An antibody Fv against the toxin CcdB

One serine stands out on the toxin CcdB from Betaproteobacteria: it sits in a short helix, where both chains of this antibody Fv close around it. All structures and outcomes here are computed, and none comes from a binding measurement.

Target: MAQYDVFANPSASSAAGIPYVVVIQSDLLDALATRLTLPLARLDFAGKVPAKLCPVVTVKGQRLNALAHYASPLPARLLRQPVDNVAEQAGVLVAALDVVLSGV

Starting design: VH: QVQLVQSGAEVKKPGASVKVSCKASGYTPPWLDIHWVRQAPGQGLEWMGRINPHFGNTKYAPRLQDRVTMTRDTSTSTVYMELSSLRSEDTAVYYCARDDMGDGFYWGQGTTVTVSS VL: DVVMTQSPLSLPVTLGQPASISCKSSQSLVNDDGRIFLNWFQQRPGQSPRRLIYEGSNRSSGVPDRFSGSGSGTDFTLKISRVEAEDVGVYYCMQVLYGPFTFGQGTRLEIK

Structure prediction before any mutation:
């Protein structure tokens, strides 16, 4: 498991609107039992969202909103097999987290 | 550890409506859905729909979509299922449920709704 | 709607013997990532259901290892290696890939 790894939503019955989560927690914190994640929601599920707070990332060719204000920990044991990694798109995710912390 | 606590049993006449509540305890990631499933006496399970308690998005079973409405109150961590134009075949135990990812799929205790004239 | 067909619908079993329940879906329950969208539930008499198996073969927390799930695509099986008295109840498969989500008809397991 690495920072910016993407996993299928561990709740299969909730995956239609939110197919994936992305790990935003640093690899230096890998001894912790949890990983801080952002949900990656379908554009039509998220609705109208602030663009900087909820940037679009591409996962396996699918465009999704990363919902930074819904950052949530998940138990690391539920994050087993990554389906993608979006480290090359990290800049928009970091900017979204800055909006969470600063409002701008 | 998650507990889903539902409102109590209801007795209704045909044509009335019923509104069942489901209150979640404990931590849940904000994107998990709450499902409603019913079971008529001696029958199997029927999925009625789902609601996301944070976003409010709903999806209803097509067979029920004209009569069912699901809502939430984020301040109390409570979701509601309302079924209108009740018929005798709506007599059932109504469950809310939450898929807590690999830990379990947790069900409320059930709410008996009896429709009789 | 995806039709879920269980067999048998009634399953009398001698204590200590194995049991097997089949669930067939009218459409594949495997997505492009190879994920299986099939759950198994147990409902003991007078109780709410509880999940036994998620994603076709994974036991939920607290489920004894005598329960196992297998299968992929459209054909799924729940096995109990040695039936115990507490296993009496109705077993349901459920698909969660296509809306509306649907259950099998249920399999009543009884001790004969």
């Amino acid at each position: 498991m690495a920072q910016y790894d993407v996993f299928a939503n561990p709740s299969a019955s909730s995956a239609a609107g939110i197919p994936y989560v992305v790990v935003i927690q640093s690899d230096l914190l890998d001894a912790l039992a949890t990983r801080l994640t952002l949900p990656l929601a379908r554009l039509d599920f998220a609705g109208k969202v602030p663009a900087k707070l909820c940037p679009v990332v591409t996962v396996k060719g699918q465009r999704l909103n990363a919902l930074a204000h819904y950052a949530s920990p998940l138990p690391a044991r539920l994050l087993r097999q990554p389906v993608d990694n979006v480290a090359e798109q990290a800049g928009v995710l970091v900017a979204a987290l800055d909006v969470v912390l600063s409002g701008v | 550890q998650v507990q889903l606590v539902q409102s109590g049993a209801e007795v209704k006449k045909p044509g009335a409506s019923v509104k069942v509540s489901c209150k979640a305890s404990g931590y849940t990631p904000p994107w998990l859905d709450i499902h409603w499933v019913r079971q008529a006496p001696g029958q199997g399970l029927e999925w009625m729909g789902r609601i996301n308690p944070h976003f409010g998005n709903t999806k209803y079973a097509p067979r029920l979509q004209d009569r069912v409405t699901m809502t939430r109150d984020t301040s109390t961590s409570t979701v509601y299922m309302e079924l209108s134009s009740l018929r005798s075949e709506d007599t059932a135990v109504y469950y809310c449920a939450r898929d807590d990812m690999g830990d379990g799929f947790y069900w409320g205790q059930g709410t008996t709704v009896t429709v009789s004239s | 709607d995806v039709v879920m067909t269980q067999s048998p619908l009634s399953l009398p079993v001698t204590l200590g013997q194995p049991a097997s329940i089949s669930c067939k879906s009218s459409q594949s329950l495997v997505n492009d990532d190879g994920r299986i969208f099939l759950n198994w539930f147990q409902q003991r008499p007078g109780q709410s259901p509880r999940r036994l198996i998620y994603e076709g073969s994974n036991r939920s927390s607290g489920v004894p290892d005598r329960f196992s799930g297998s299968g992929s695509g459209t054909d799924f099986t729940l096995k109990i290696s040695r039936v115990e008295a507490e296993d009496v109840g109705v077993y349901y498969c459920m698909q969660v890939l296509y809306g509306p989500f649907t259950f099998g008809q249920g399999t009543r397991l009884e001790i004969k």

That serine is S13. Antibody residues are always marked heavy or light, and unmarked residues belong to the target. Numbering runs sequentially along each chain.

Q: Light R35, in CDR-L1, rests against A8 and A12 and hydrogen-bonds to the backbone of N9 and P10. What does light R35S do?

A: Predicted affinity is far lower than at the start. The variant cannot be placed reliably, so its contacts are unknown, but serine is probably too short to reach that backbone.

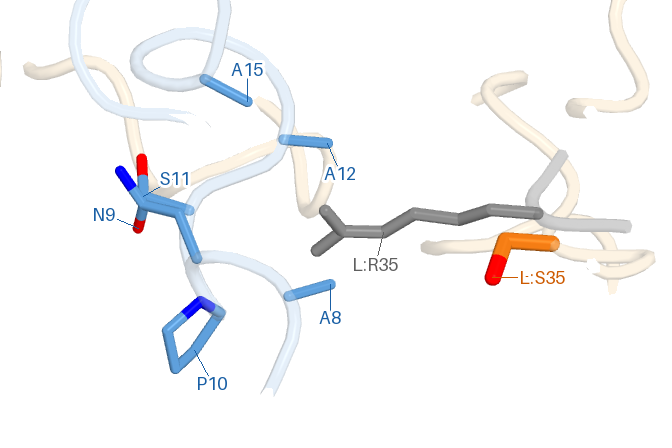
Light R35S on the earlier pose near N9, P10 and A12, with the old side chain gray, the new orange and target residues blue. Dashes in these pictures mark polar contacts in a single prediction; some don't hold up in repeat predictions, and the text doesn't count them.

Q: Light N58, in CDR-L2, has no lasting contact with the target. How does light N58Y fare?

A: It ranks better and becomes the current lead. The tyrosine lies against R80, and framework residue light Y54 gains a hydrogen bond to that arginine. This foothold apparently outweighs a lost hydrogen bond between heavy Y27 and S72.

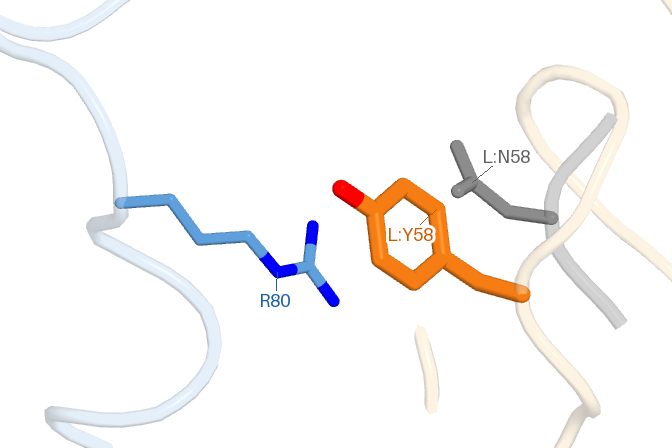
Light N58Y beside R80.

Q: With light Y58 lying against R80, what follows from light Y58K?

A: The modelled interaction gets weaker. The R80 contact disappears, and heavy D33 lets go of S14. Lysine offers no flat ring, and its positive charge may repel the arginine.

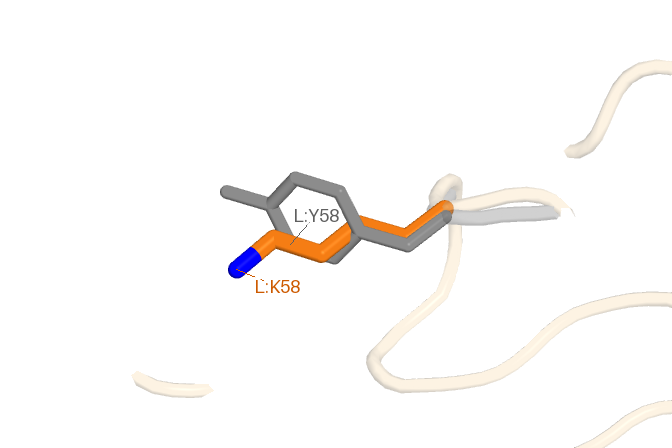
Light Y58K, with the old binder on the new pose and no target residue close enough to draw.

Q: Light F37, in CDR-L1, touches A12. What happens with light F37W?

A: It comes out far behind in the prediction. Tryptophan still touches A12, but the salt bridge from light D33 to K60 and the backbone hydrogen bond between heavy D99 and S11 are lost. The larger ring may push neighbouring loops out of place.

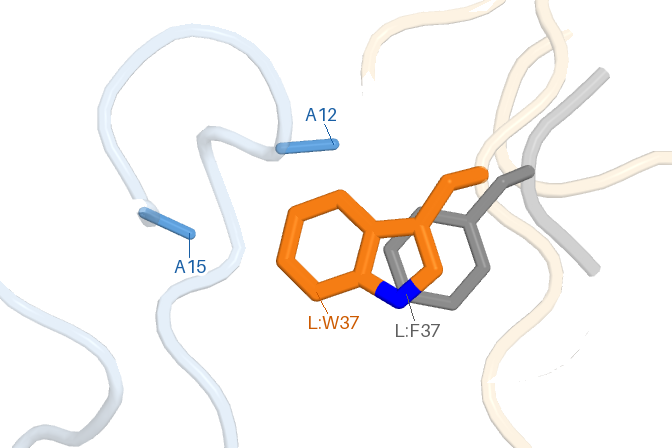
Light F37W near A12 and A15.

Q: The next round tries heavy N57W in CDR-H2, where the asparagine leans on F45. How does it compare?

A: It ranks worse than the current lead. Tryptophan finds no stable contact, while heavy N52 loses F45 and heavy F55 loses L67. A bulky, mostly nonpolar group seems to fit poorly here.

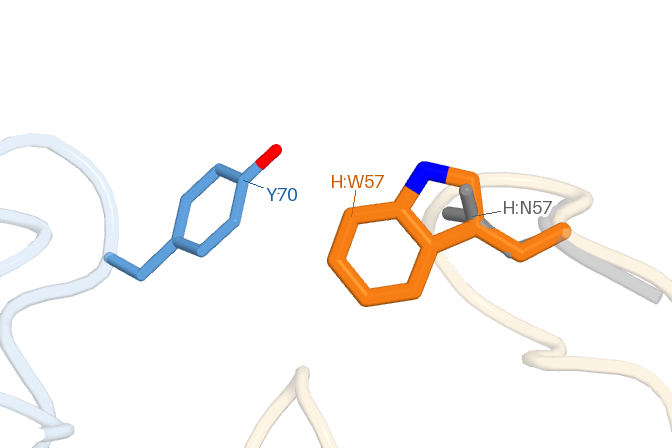
Heavy N57W near Y70, with the old binder on the new pose.

Q: Light V96, in CDR-L3, covers A12 and S13. What is the effect of light V96S?

A: The change is predicted to be harmful. Serine only grazes A12, and heavy H35 loses its hydrogen bond to S13. Valine's branched, nonpolar shape probably helps seat the helix.

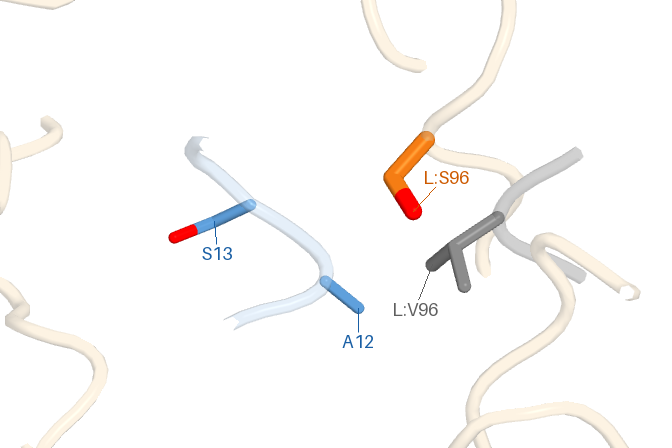
Light V96S beside A12 and S13.

Q: Heavy D33, in CDR-H1, touches S14 and shares a backbone hydrogen bond with it. What does heavy D33L do?

A: Predicted affinity is lower. Leucine keeps the contact but loses the bond, and heavy H35 no longer presses against S13, although light D33 gains a hydrogen bond to Y20. This spot likely prefers a small polar group.

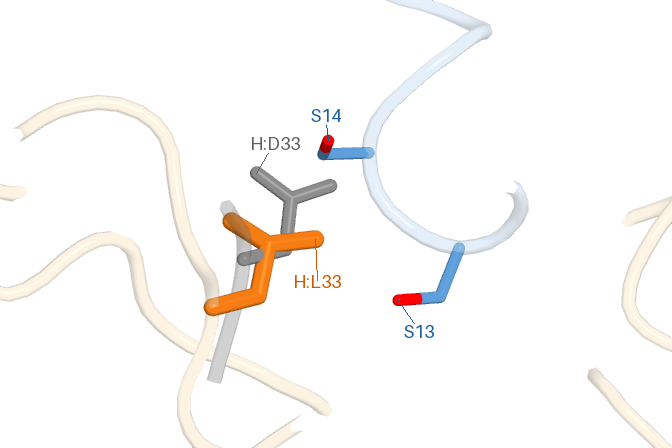
Heavy D33L beside S13 and S14.

Q: What if the same aspartate, bonded to S14, undergoes the change heavy D33T?

A: The variant ranks about the same, so aspartate stays. Threonine keeps the backbone bond and adds another hydrogen bond to S14, suggesting that compact polarity matters more than charge.

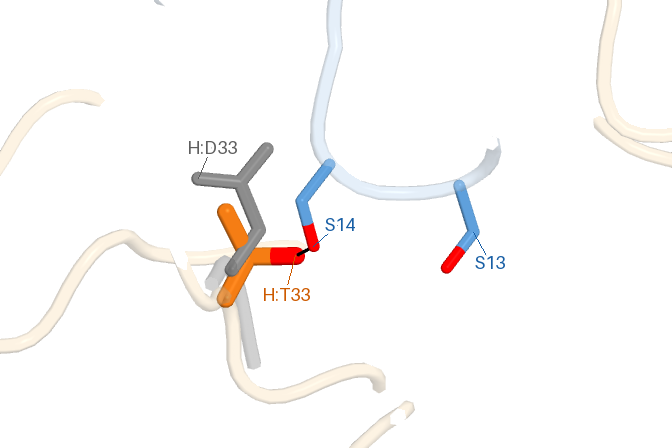
Heavy D33T beside S13 and S14.

Q: Heavy N57 still leans on F45. How does heavy N57M fare?

A: The modelled interaction gets much weaker. Methionine touches F45 too, but light Y54 loses its bond to R80, light V96 leaves A12, and heavy D99 loses its backbone bond to S11. Polarity may matter here, though the local contacts do not explain so large a drop.

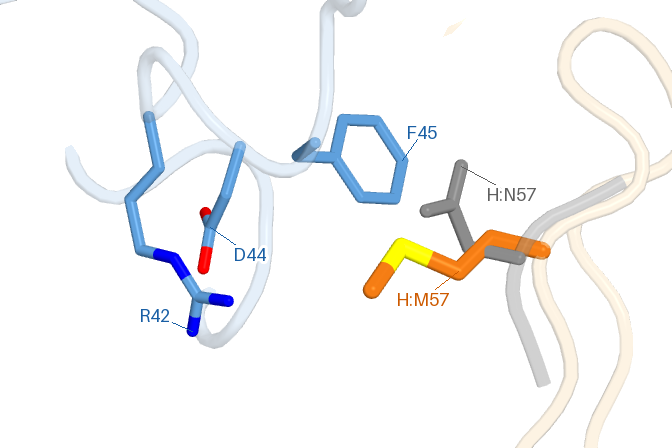
Heavy N57M near R42, D44 and F45.

Q: The ring of light F37 sits on A12. What comes of light F37K?

A: It ranks far worse. Lysine leaves A12 and only brushes P10, and contacts rearrange in both antibody chains. Taken with the tryptophan result, this suggests a nonpolar space sized for phenylalanine.

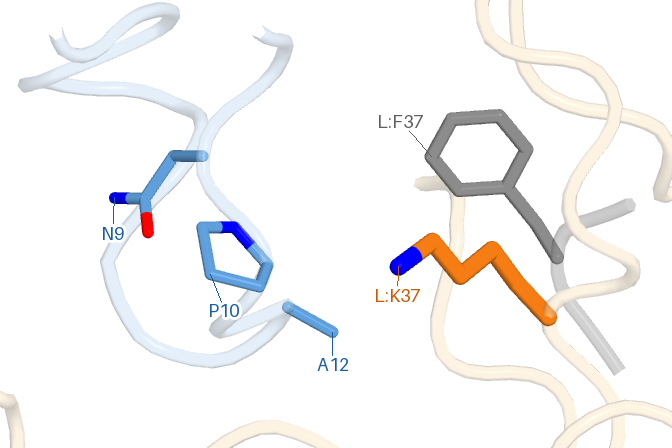
Light F37K near N9, P10 and A12.

Q: Heavy G102, in CDR-H3, makes only glancing contact with L78. What does heavy G102V bring?

A: It comes out behind in the prediction. Valine gains contact with P75 and a backbone hydrogen bond to R77, but heavy H35 and heavy D99 lose their bonds to S13. Glycine may allow a loop shape that those central bonds need.

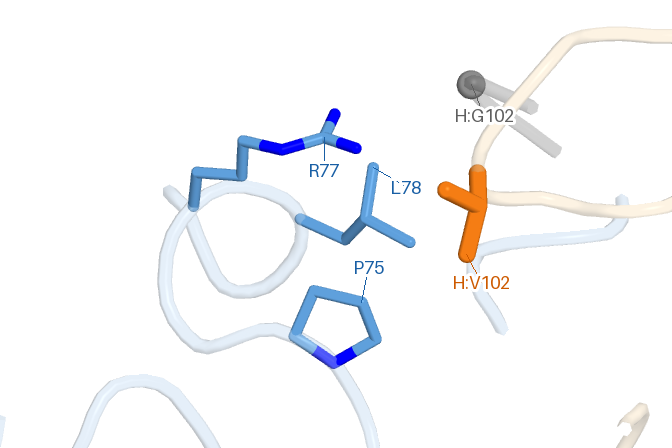
Heavy G102V near P75, R77 and L78.

Q: Heavy P30, in CDR-H1, rests on Y70. What about heavy P30T?

A: The change is predicted to be harmless but offers no gain, so proline stays. Threonine hardly reaches Y70, which suggests that this particular contact contributes little.

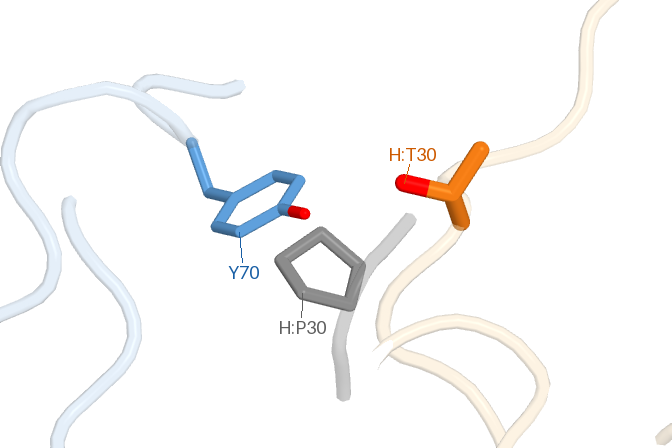
Heavy P30T near Y70, with the old binder on the new pose.

Q: Heavy D99, in CDR-H3, lies against S11 and hydrogen-bonds to S11 and S13. How does heavy D99Y compare?

A: Predicted affinity is far lower. Tyrosine touches S11 but makes none of those bonds, and the salt bridge from heavy D103 to R77 breaks. A compact carboxylate suits serine hydroxyls, whereas the ring probably crowds them.

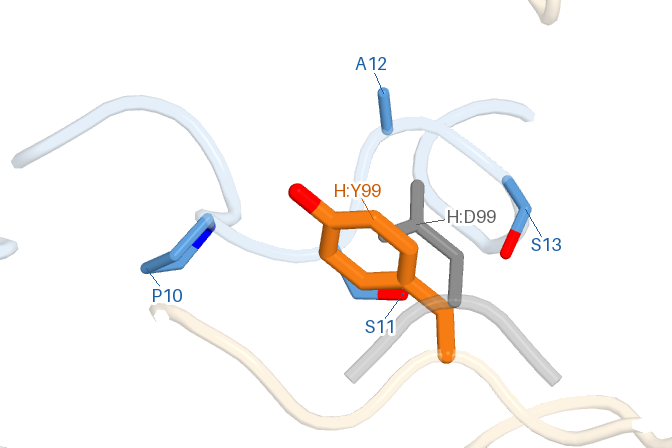
Heavy D99Y beside P10, S11, A12 and S13.

Q: In the current lead, light R35 touches A12 and bonds to the backbone of N9 and P10. What does light R35Q do?

A: The modelled interaction gets much stronger, and this variant becomes the current lead. Glutamine keeps only the N9 bond, but heavy D99 engages S13 more closely and light D33 bonds to Y20. Glutamine plausibly has the reach that serine lacks, while shedding arginine's bulk and charge lets its neighbours settle.

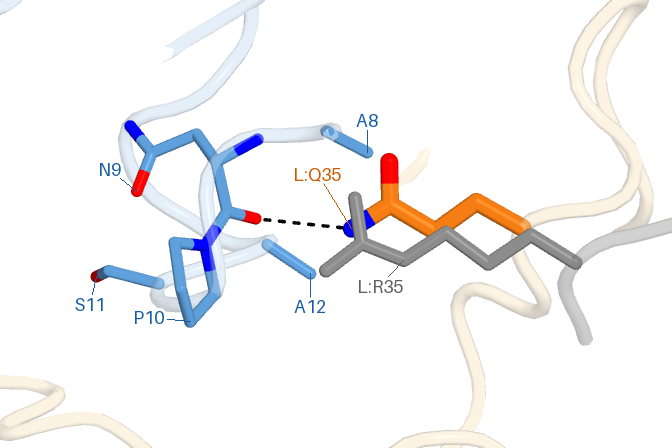
Light R35Q beside the stretch from A8 to A12.

Q: This round returns to heavy N57 and its contact with F45. How does heavy N57R fare?

A: Predicted affinity is about unchanged, so asparagine stays. Arginine keeps the contact and hydrogen-bonds to the backbone of D44 and F45. Its polar tip may be why it is tolerated where tryptophan and methionine are not.

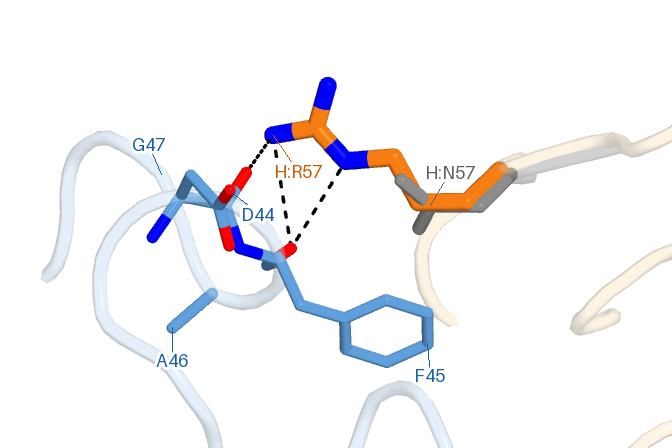
Heavy N57R near D44, F45, A46 and G47.

Q: Heavy H54, in CDR-H2, only skims Y70 in the current lead. What follows from heavy H54A?

A: It comes out ahead in the prediction and is kept. Alanine sits against Y70, heavy F55 reaches A46, and heavy W31 gains contact with S72. The smaller side chain probably lets the loop move closer.

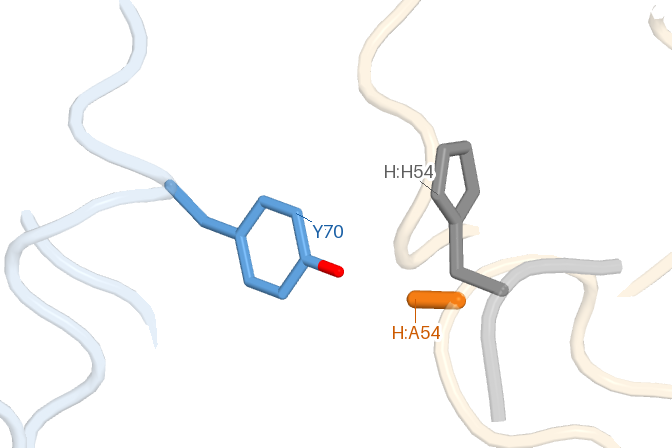
Heavy H54A beside Y70.

The best design overall carries light R35Q/N58Y and heavy H54A. It ranks far better than the start, and its interface is predicted with confidence.

Final design: VH: QVQLVQSGAEVKKPGASVKVSCKASGYTPPWLDIHWVRQAPGQGLEWMGRINPAFGNTKYAPRLQDRVTMTRDTSTSTVYMELSSLRSEDTAVYYCARDDMGDGFYWGQGTTVTVSS VL: DVVMTQSPLSLPVTLGQPASISCKSSQSLVNDDGQIFLNWFQQRPGQSPRRLIYEGSYRSSGVPDRFSGSGSGTDFTLKISRVEAEDVGVYYCMQVLYGPFTFGQGTRLEIK

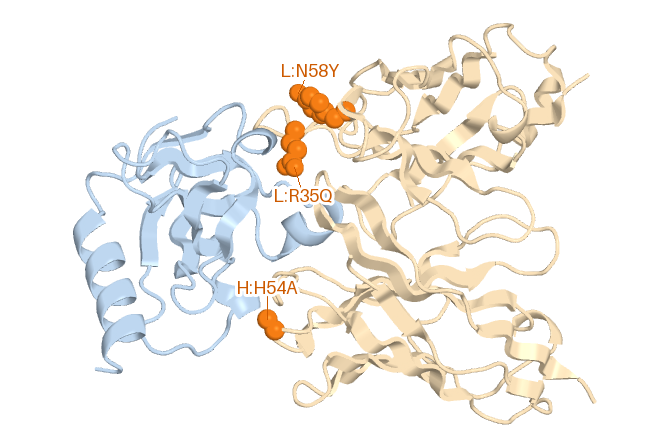
The final complex, with the target pale blue, the binder pale orange and the side chains changed by light R35Q/N58Y and heavy H54A as orange spheres.

The predictions favor a close polar fit around S11 to S14: aspartate at heavy 99, heavy H35 bonded to S13, and aspartate or threonine at heavy 33. Light F37, light V96 and light F101 supply nonpolar cover for A12 and S13. Nearby, the preferred residues are glutamine at light 35 for the N9 backbone and tyrosine at light 58 for R80.

Around F45 and Y70, the predictions favor a small residue at heavy 54 and a polar one at heavy 57. Heavy W31, heavy F55 and heavy M101 provide hydrophobic contact, and heavy D103 and light D33 form salt bridges, though no round tests these positions. The predictions argue against larger side chains at heavy 99, heavy 102 and light 37, serine at light 35 or light 96, lysine at light 37 or light 58, and hydrophobic replacements at heavy 33 or heavy 57.